The target, a PC4 (transcriptional coactivator p15) C-terminal domain-containing protein from Alphaproteobacteria: MSDEKNRPVQTFRDGNLKVAIWENTREDKTAYSVQFRRSYRDPDGQPREADTYYAGDLLRLSRLATQSYDRIGELRRADQSKMKPGRTSGHDQDRDR

The starting design, a 63-residue minibinder: SNPPLRLPLSFYAESDADLKAGIISLISQMVRGLEEAVAPGRRSPELRRLIAALKRDIRRLAQ

Structure prediction before any mutation:
Amino acid sequence: MSDEKNRPVQTFRDGNLKVAIWENTREDKTAYSVQFRRSYRDPDGQPREADTYYAGDLLRLSRLATQSYDRIGELRRADQSKMKPGRTSGHDQDRDR
Amino acid sequence: SNPPLRLPLSFYAESDADLKAGIISLISQMVRGLEEAVAPGRRSPELRRLIAALKRDIRRLAQ
Repeated sequence: MSDEKNRPVQTFRDGNLKVAIWENTREDKTAYSVQFRRSYRDPDGQPREADTYYAGDLLRLSRLATQSYDRIGELRRADQSKMKPGRTSGHDQDRDR
Repeated sequence: SNPPLRLPLSFYAESDADLKAGIISLISQMVRGLEEAVAPGRRSPELRRLIAALKRDIRRLAQ
């Protein structure tokens, strides 16, 4: 039931800004989450992520949000075409291949 | 020199309406954060333009 995948279904980037889209499918219900991050390097040179943003980042962040909205619409339409009835002759639960 | 804004973490949505509302809420927090961080008399023309552009994005999403 909760077969968690640790990878987003889509990532968009603009410089050091990124948005990740996560998909969580439970039975016939799909939920999406949207996560924004800003990457930077700490004093030791290690890559880190933050949820703080400078004013100059915000238009690009808003654009990424709009891209995410459009992309989720595409994913939902594709999922509808693939899984909904008319083409399914046999319905097996939970098969991993 | 300017401190960064803290924005909310991720959210999830089960419908287009939930997703649209979540994105609108996030952009609205950007506007609120900017307006709280810089008093009206101290806002540069560039900052005023940024706030207006974000408010326009909210209007387009709300249609």

The site on the target had three parts: a strand from Thr30 to Phe36, a loop from Asp51 to Tyr54, and a largely nonpolar helical face from Ala55 to Arg76. The binder laid its N-terminal loop along the target's loop, paired a short strand with the target's strand, and set two helices against the helical face. Every structure and outcome described here was computed, and none was measured. Each candidate was made from, and compared with, the best design so far, called the reference.

The first candidate carried Leu7Ala+Leu19Gln. In the binder's loop, Leu7 had formed a backbone hydrogen bond with target Asp51 and rested on Tyr53, while Leu19, in the first helix, lay against target Tyr69 and Ile72. The binder bearing both mutations was predicted to stick far worse than the reference. Ala7 only grazed target Asp51, whereas Gln19 kept both neighbors and added a hydrogen bond to the backbone of target Tyr69. The loosened loop seemed the likelier cause, although the mutations were not separated.

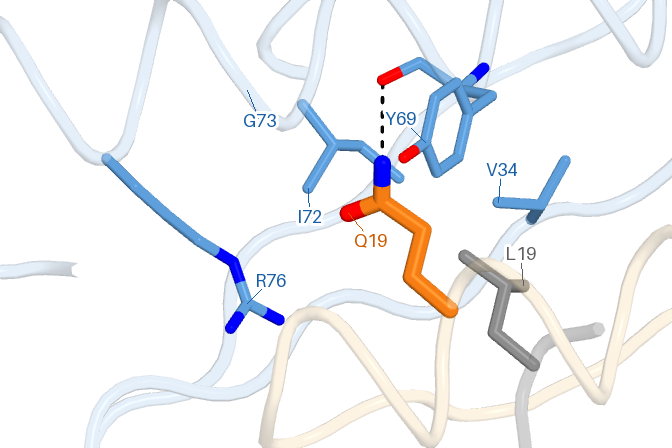
Leu19Gln near target Tyr69, Ile72 and Arg76, with the old side chain gray, the new one orange and target residues blue. Dashes in these pictures mark polar contacts in a single prediction; the description keeps to bonds found in a majority of the models.

Leu7Lys changed only the loop leucine that had held target Asp51 and Tyr53. It amounted to a large downgrade in predicted binding. The lysine could not be placed reliably, so its contacts remained uncertain. A charged, flexible side chain was plausibly a poor substitute for leucine against an aromatic ring.

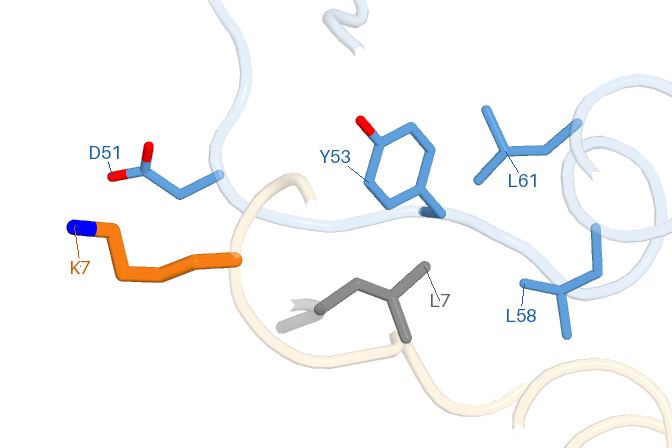
Leu7Lys with target Asp51, Tyr53, Leu58 and Leu61.

Leu19Ala shortened the first-helix side chain that had met target Tyr69 and Ile72. Predicted affinity rose, and this candidate became the reference. Ala19 still touched target Tyr69, and binder Phe11 now reached target Ile72. The smaller residue may have let the binder's helix and strand settle more comfortably around the target helix.

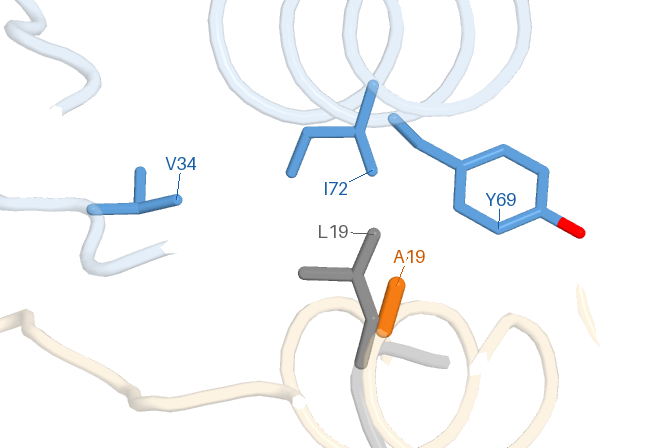
Leu19Ala with target Val34, Tyr69 and Ile72.

Leu5Arg put a charge on a loop residue whose backbone was hydrogen-bonded to that of target Tyr53. The computed effect on binding was strongly unfavorable. The backbone bond survived, but binder Ser10 left target Gln35 and binder Phe11 left target Ile72. Arginine was probably ill suited to the nonpolar surroundings near target Leu58.

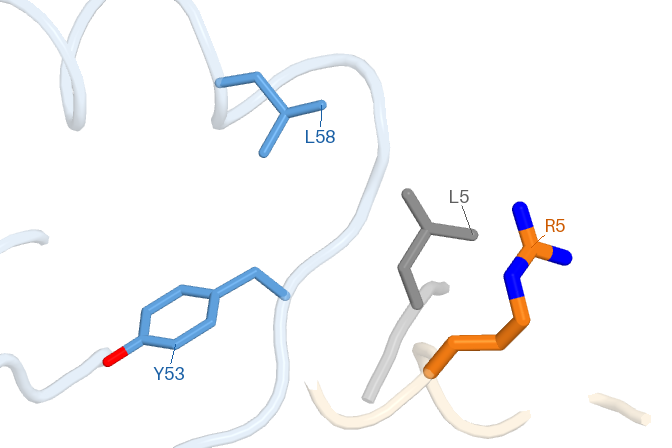
Leu5Arg beside target Tyr53 and Leu58.

Tyr12Leu+Ile27Thr altered a strand residue lying on target Ala31 and Ser33, and a first-helix residue that brushed target Ser62. Modelled engagement of the target waned sharply. Leu12 kept both partners, Thr27 had no lasting contact, and binder Leu9, Phe11 and Leu54 each lost some packing. Either the missing aromatic ring or the more polar, less helix-friendly threonine could have unsettled the binder.

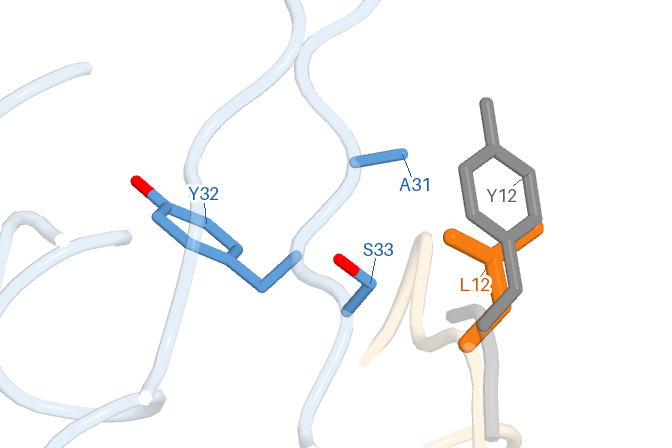
Tyr12Leu over target Ala31, Tyr32 and Ser33.

Lys20Asn+Ala53Ser changed one residue in each binder helix. Lys20 had leaned on target Tyr69, and Ala53 had just reached target Leu59. This binder was expected to hold the target far less well than the reference. Asn20 scarcely met the tyrosine, and Ser53 made no stable contact. Losing lysine's long hydrocarbon stem may have mattered, but both replacements also favor helices less than the originals.

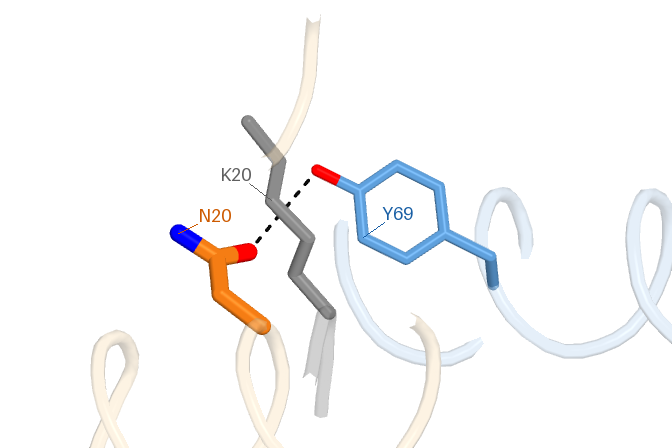
Lys20Asn beside target Tyr69.

Arg6Lys exchanged basic residues in the binder's loop, where arginine touched target Asp51 and Thr52 and formed a salt bridge with the aspartate. The mutation was neutral for predicted binding and was not retained. Lysine reproduced those contacts, suggesting that either positive side chain could serve.

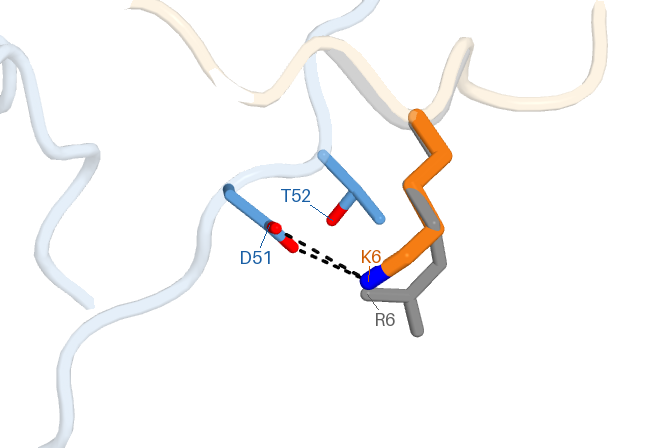
Arg6Lys with target Asp51 and Thr52.

Ala13Gly removed the methyl group from a strand residue paired, backbone to backbone, with target Tyr32. Computed affinity fell steeply. The hydrogen bond remained, although binder Phe11 lost target Ile72. The local contacts did not explain so large a fall; glycine's flexibility may have made the strand costlier to hold in place.

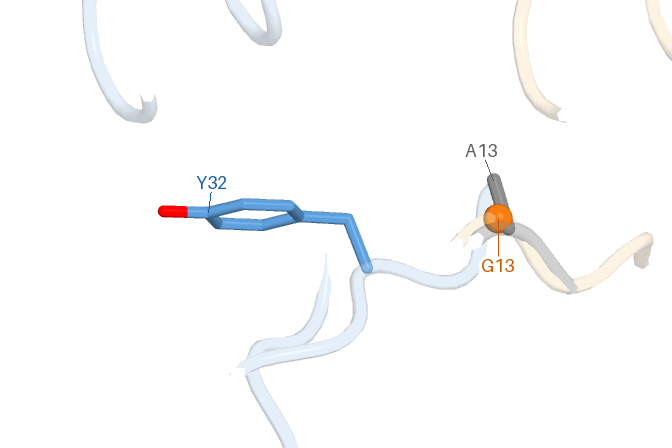
Ala13Gly opposite target Tyr32.

Leu61Met lay near the end of the binder's second helix, where leucine had only skimmed target Thr66. Its predicted effect was favorable, and it joined Leu19Ala in the reference. Met61 lay against target Tyr69. The longer, unbranched chain may have helped by reaching the ring, or simply by relieving an awkward fit of leucine.

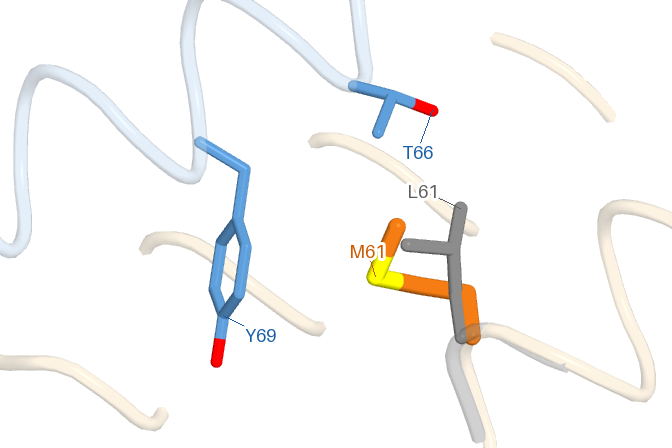
Leu61Met with target Thr66 and Tyr69.

Pro3Val changed a residue near the binder's N terminus that had no consistent contact with the target. Predicted engagement persisted essentially unchanged, and the reference stood. Val3 made only glancing contact with target Tyr53, Tyr54 and Ala55, apparently too little to matter.

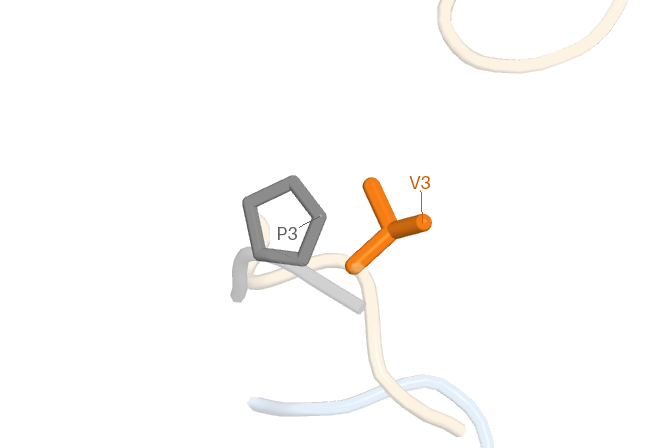
Pro3Val, with no target residue near enough to be drawn.

Asp16Trp placed a large aromatic residue in the first helix, where aspartate had formed a salt bridge with target Arg76. The resulting binder was predicted to stick far worse than the reference. Trp16 touched target Ile21, Tyr32, Ile72, Leu75 and Arg76 and hydrogen-bonded to Asp79. However, the salt bridge was gone, as were the hydrogen bond between binder Glu14 and target Arg76 and some packing by binder Phe11 and Tyr12. The bulky ring seemed to gain its contacts at the expense of better ones.

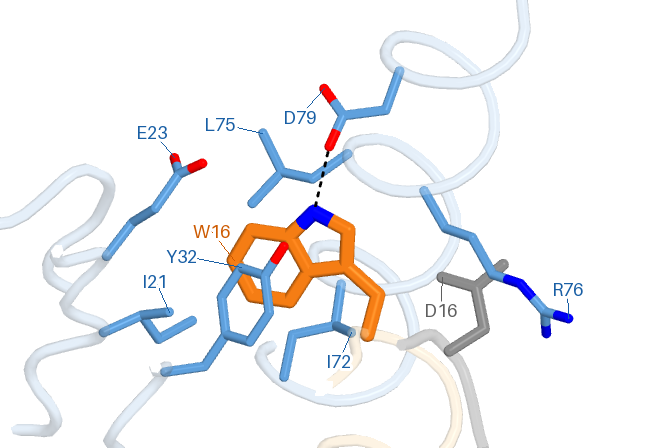
Asp16Trp, with the old binder laid onto the new pose, among target residues including Tyr32, Ile72, Arg76 and Asp79.

Ile23Val+Leu26Val trimmed two first-helix residues. Ile23 had touched target Ala65 and Tyr69, and Leu26 had touched target Phe36. The pair was an upgrade to predicted binding and was carried forward. Val23 kept target Ala65, and Val26 kept target Phe36. Binder Leu9, Phe11 and Ala19 gained contacts with target Leu61, Phe36 and Ile72, respectively. Less bulk probably allowed closer seating, though neither mutation could be credited alone.

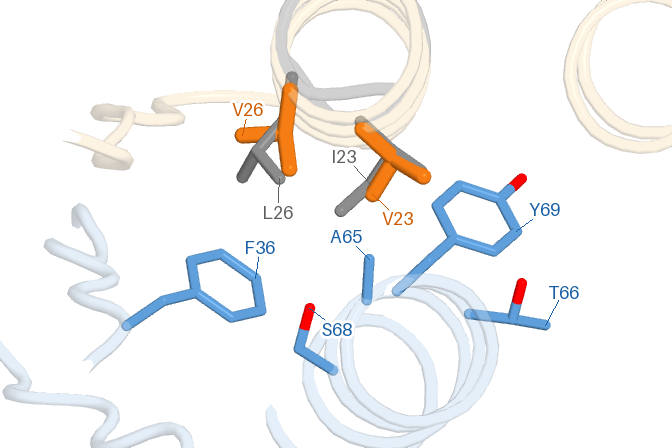
Ile23Val+Leu26Val near target Phe36, Ala65 and Tyr69.

Pro8Ile replaced a loop proline that lightly touched target Asp51. Predicted affinity stayed level, and proline was kept. Ile8 met the aspartate more fully, while binder Asp16 traded its salt bridge with target Arg76 for a hydrogen bond to target Tyr69. Gains and losses appeared to cancel.

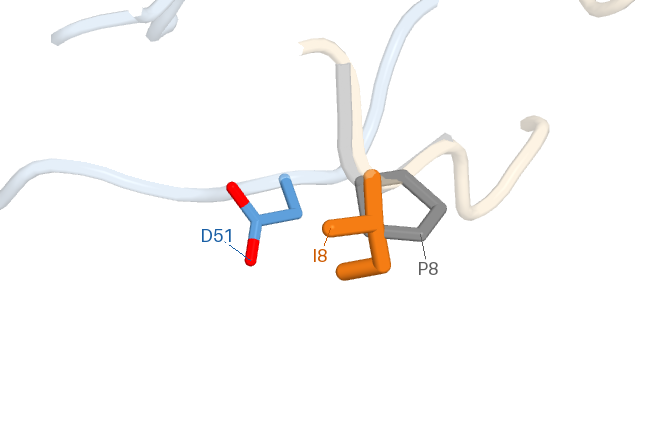
Pro8Ile beside target Asp51.

Arg6Lys+Met61Gly changed both ends of the binder. In this reference, Arg6 rested on target Thr52, and Met61 on target Thr66 and Tyr69. The pair had no appreciable effect on computed binding and was set aside. Lys6 formed a salt bridge with target Asp51, while Gly61 had no lasting contact. Either the bridge compensated, or methionine's packing was dispensable in this background.

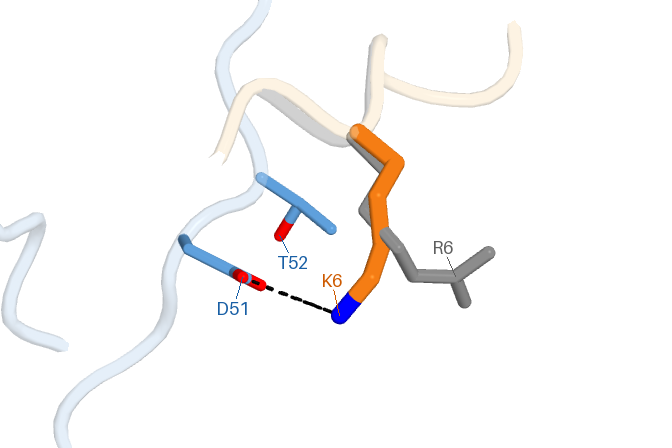
Arg6Lys near target Asp51 and Thr52.

Leu5Val+Met61Phe altered the loop residue bonded to the backbone of target Tyr53 and the helix residue lying on target Thr66 and Tyr69. Modelled engagement held steady, leaving the reference in place. Val5 preserved the backbone bond and Phe61 kept both partners, suggesting that each position accepted more than one nonpolar shape.

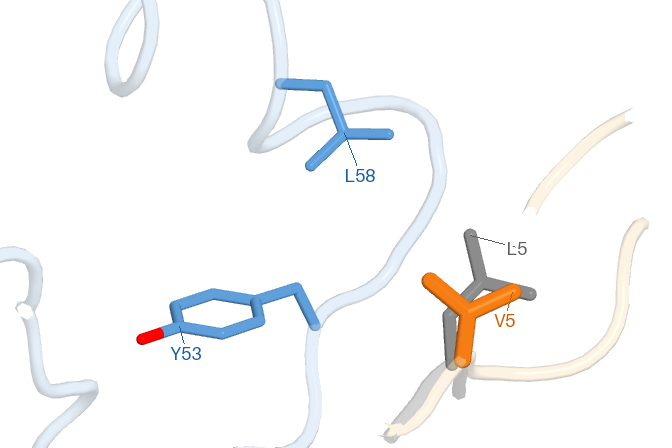
Leu5Val beside target Tyr53 and Leu58.

Phe11Leu+Ala53Leu combined a strand mutation with one in the second helix. Phe11 had paired with the backbone of target Val34 and touched Val34, Phe36 and Ile72; binder Ala53 had grazed target Leu59. The combination was neutral for predicted binding and was not adopted. Leu11 retained only its contacts with target Val34, and binder Leu9 lost its backbone bond to target Phe36. Leu53 settled onto target Leu59, which may have offset those losses.

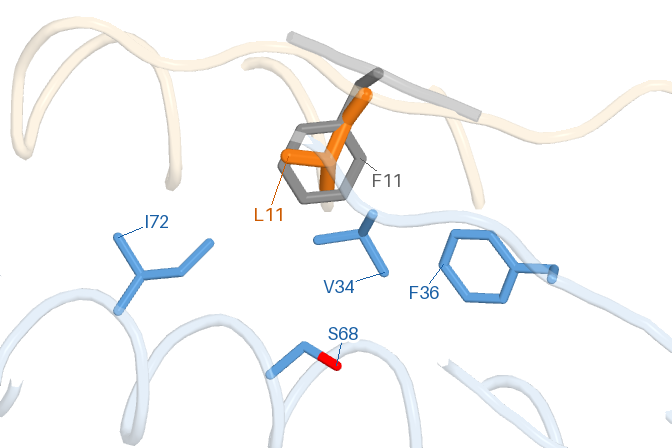
Phe11Leu with target Val34, Phe36, Ser68 and Ile72.

Asp57Arg reversed the charge of a second-helix residue hydrogen-bonded to target Ser62. Computed affinity remained about level, and the reference was unchanged. Arg57 kept that bond, added another to the backbone of target Leu59, and lay along target Arg63 and Thr66. Binder Leu9 meanwhile lost target Tyr53 and Leu61, perhaps cancelling any gain.

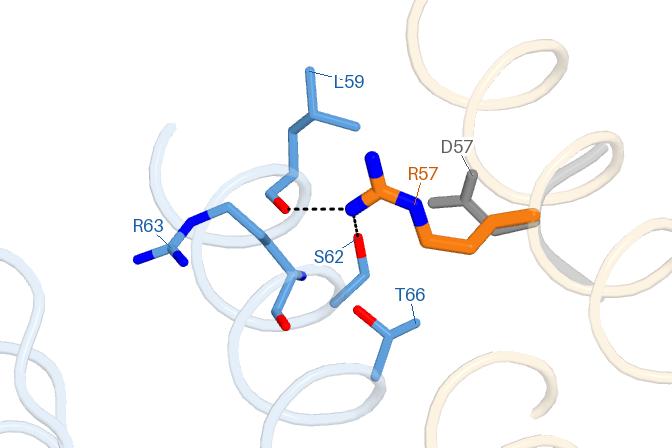
Asp57Arg with target Leu59, Ser62, Arg63 and Thr66.

Leu7Lys was then made in the current reference, where leucine still bonded to the backbone of target Asp51 and rested on Tyr53. The predicted effect was unfavorable, and the mutation was dropped. Lys7 lost both interactions and only brushed the aspartate. Leucine's packing on the ring had probably held the backbone in position, a role that a charge opposite to the aspartate's did not fill.

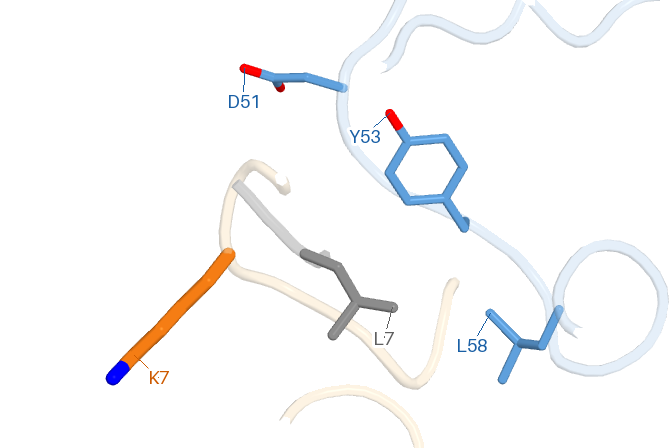
Leu7Lys with target Asp51, Tyr53 and Leu58.

The best design overall carried Leu19Ala+Ile23Val+Leu26Val+Leu61Met. It ranked far above the start in predicted binding, and its interface was modelled with confidence.

Its sequence: SNPPLRLPLSFYAESDADAKAGVISVISQMVRGLEEAVAPGRRSPELRRLIAALKRDIRRMAQ

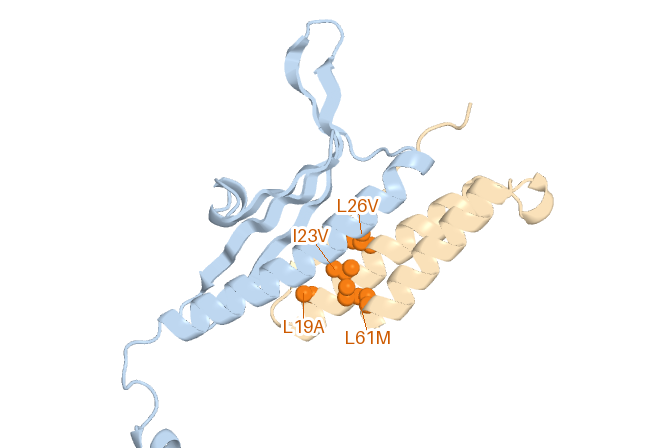
The whole final complex, with the target pale blue, the binder pale orange and side chains that differ from the start as orange spheres.

Along the target's loop and strand, the predictions favored backbone pairing of binder Leu5, Leu7, Leu9, Phe11 and Ala13 with target Tyr53, Asp51, Phe36, Val34 and Tyr32, respectively. They favored leucine at binder position 7, a nonpolar residue at 5, and alanine over glycine at 13. Positive charge was disfavored at 5 and 7, although either arginine or lysine suited position 6.

Against the target's helical face, the predictions favored compact nonpolar side chains: alanine at binder position 19 and, tested together, valines at 23 and 26. Binder Met30, Leu34, Leu50 and Leu54 covered the patch around target Leu58 but were never varied. Asp16 was preferred to tryptophan near target Arg76, and binder Tyr12, Lys20 and Ile27 seemed worth keeping, on the evidence of paired mutations only. Methionine improved on leucine at binder position 61, which later tolerated other residues, as did positions 3, 8 and 57. Overall, the predictions rewarded a close fit with an undisturbed loop and strand, and extra contacts from a larger side chain were no assurance of a gain.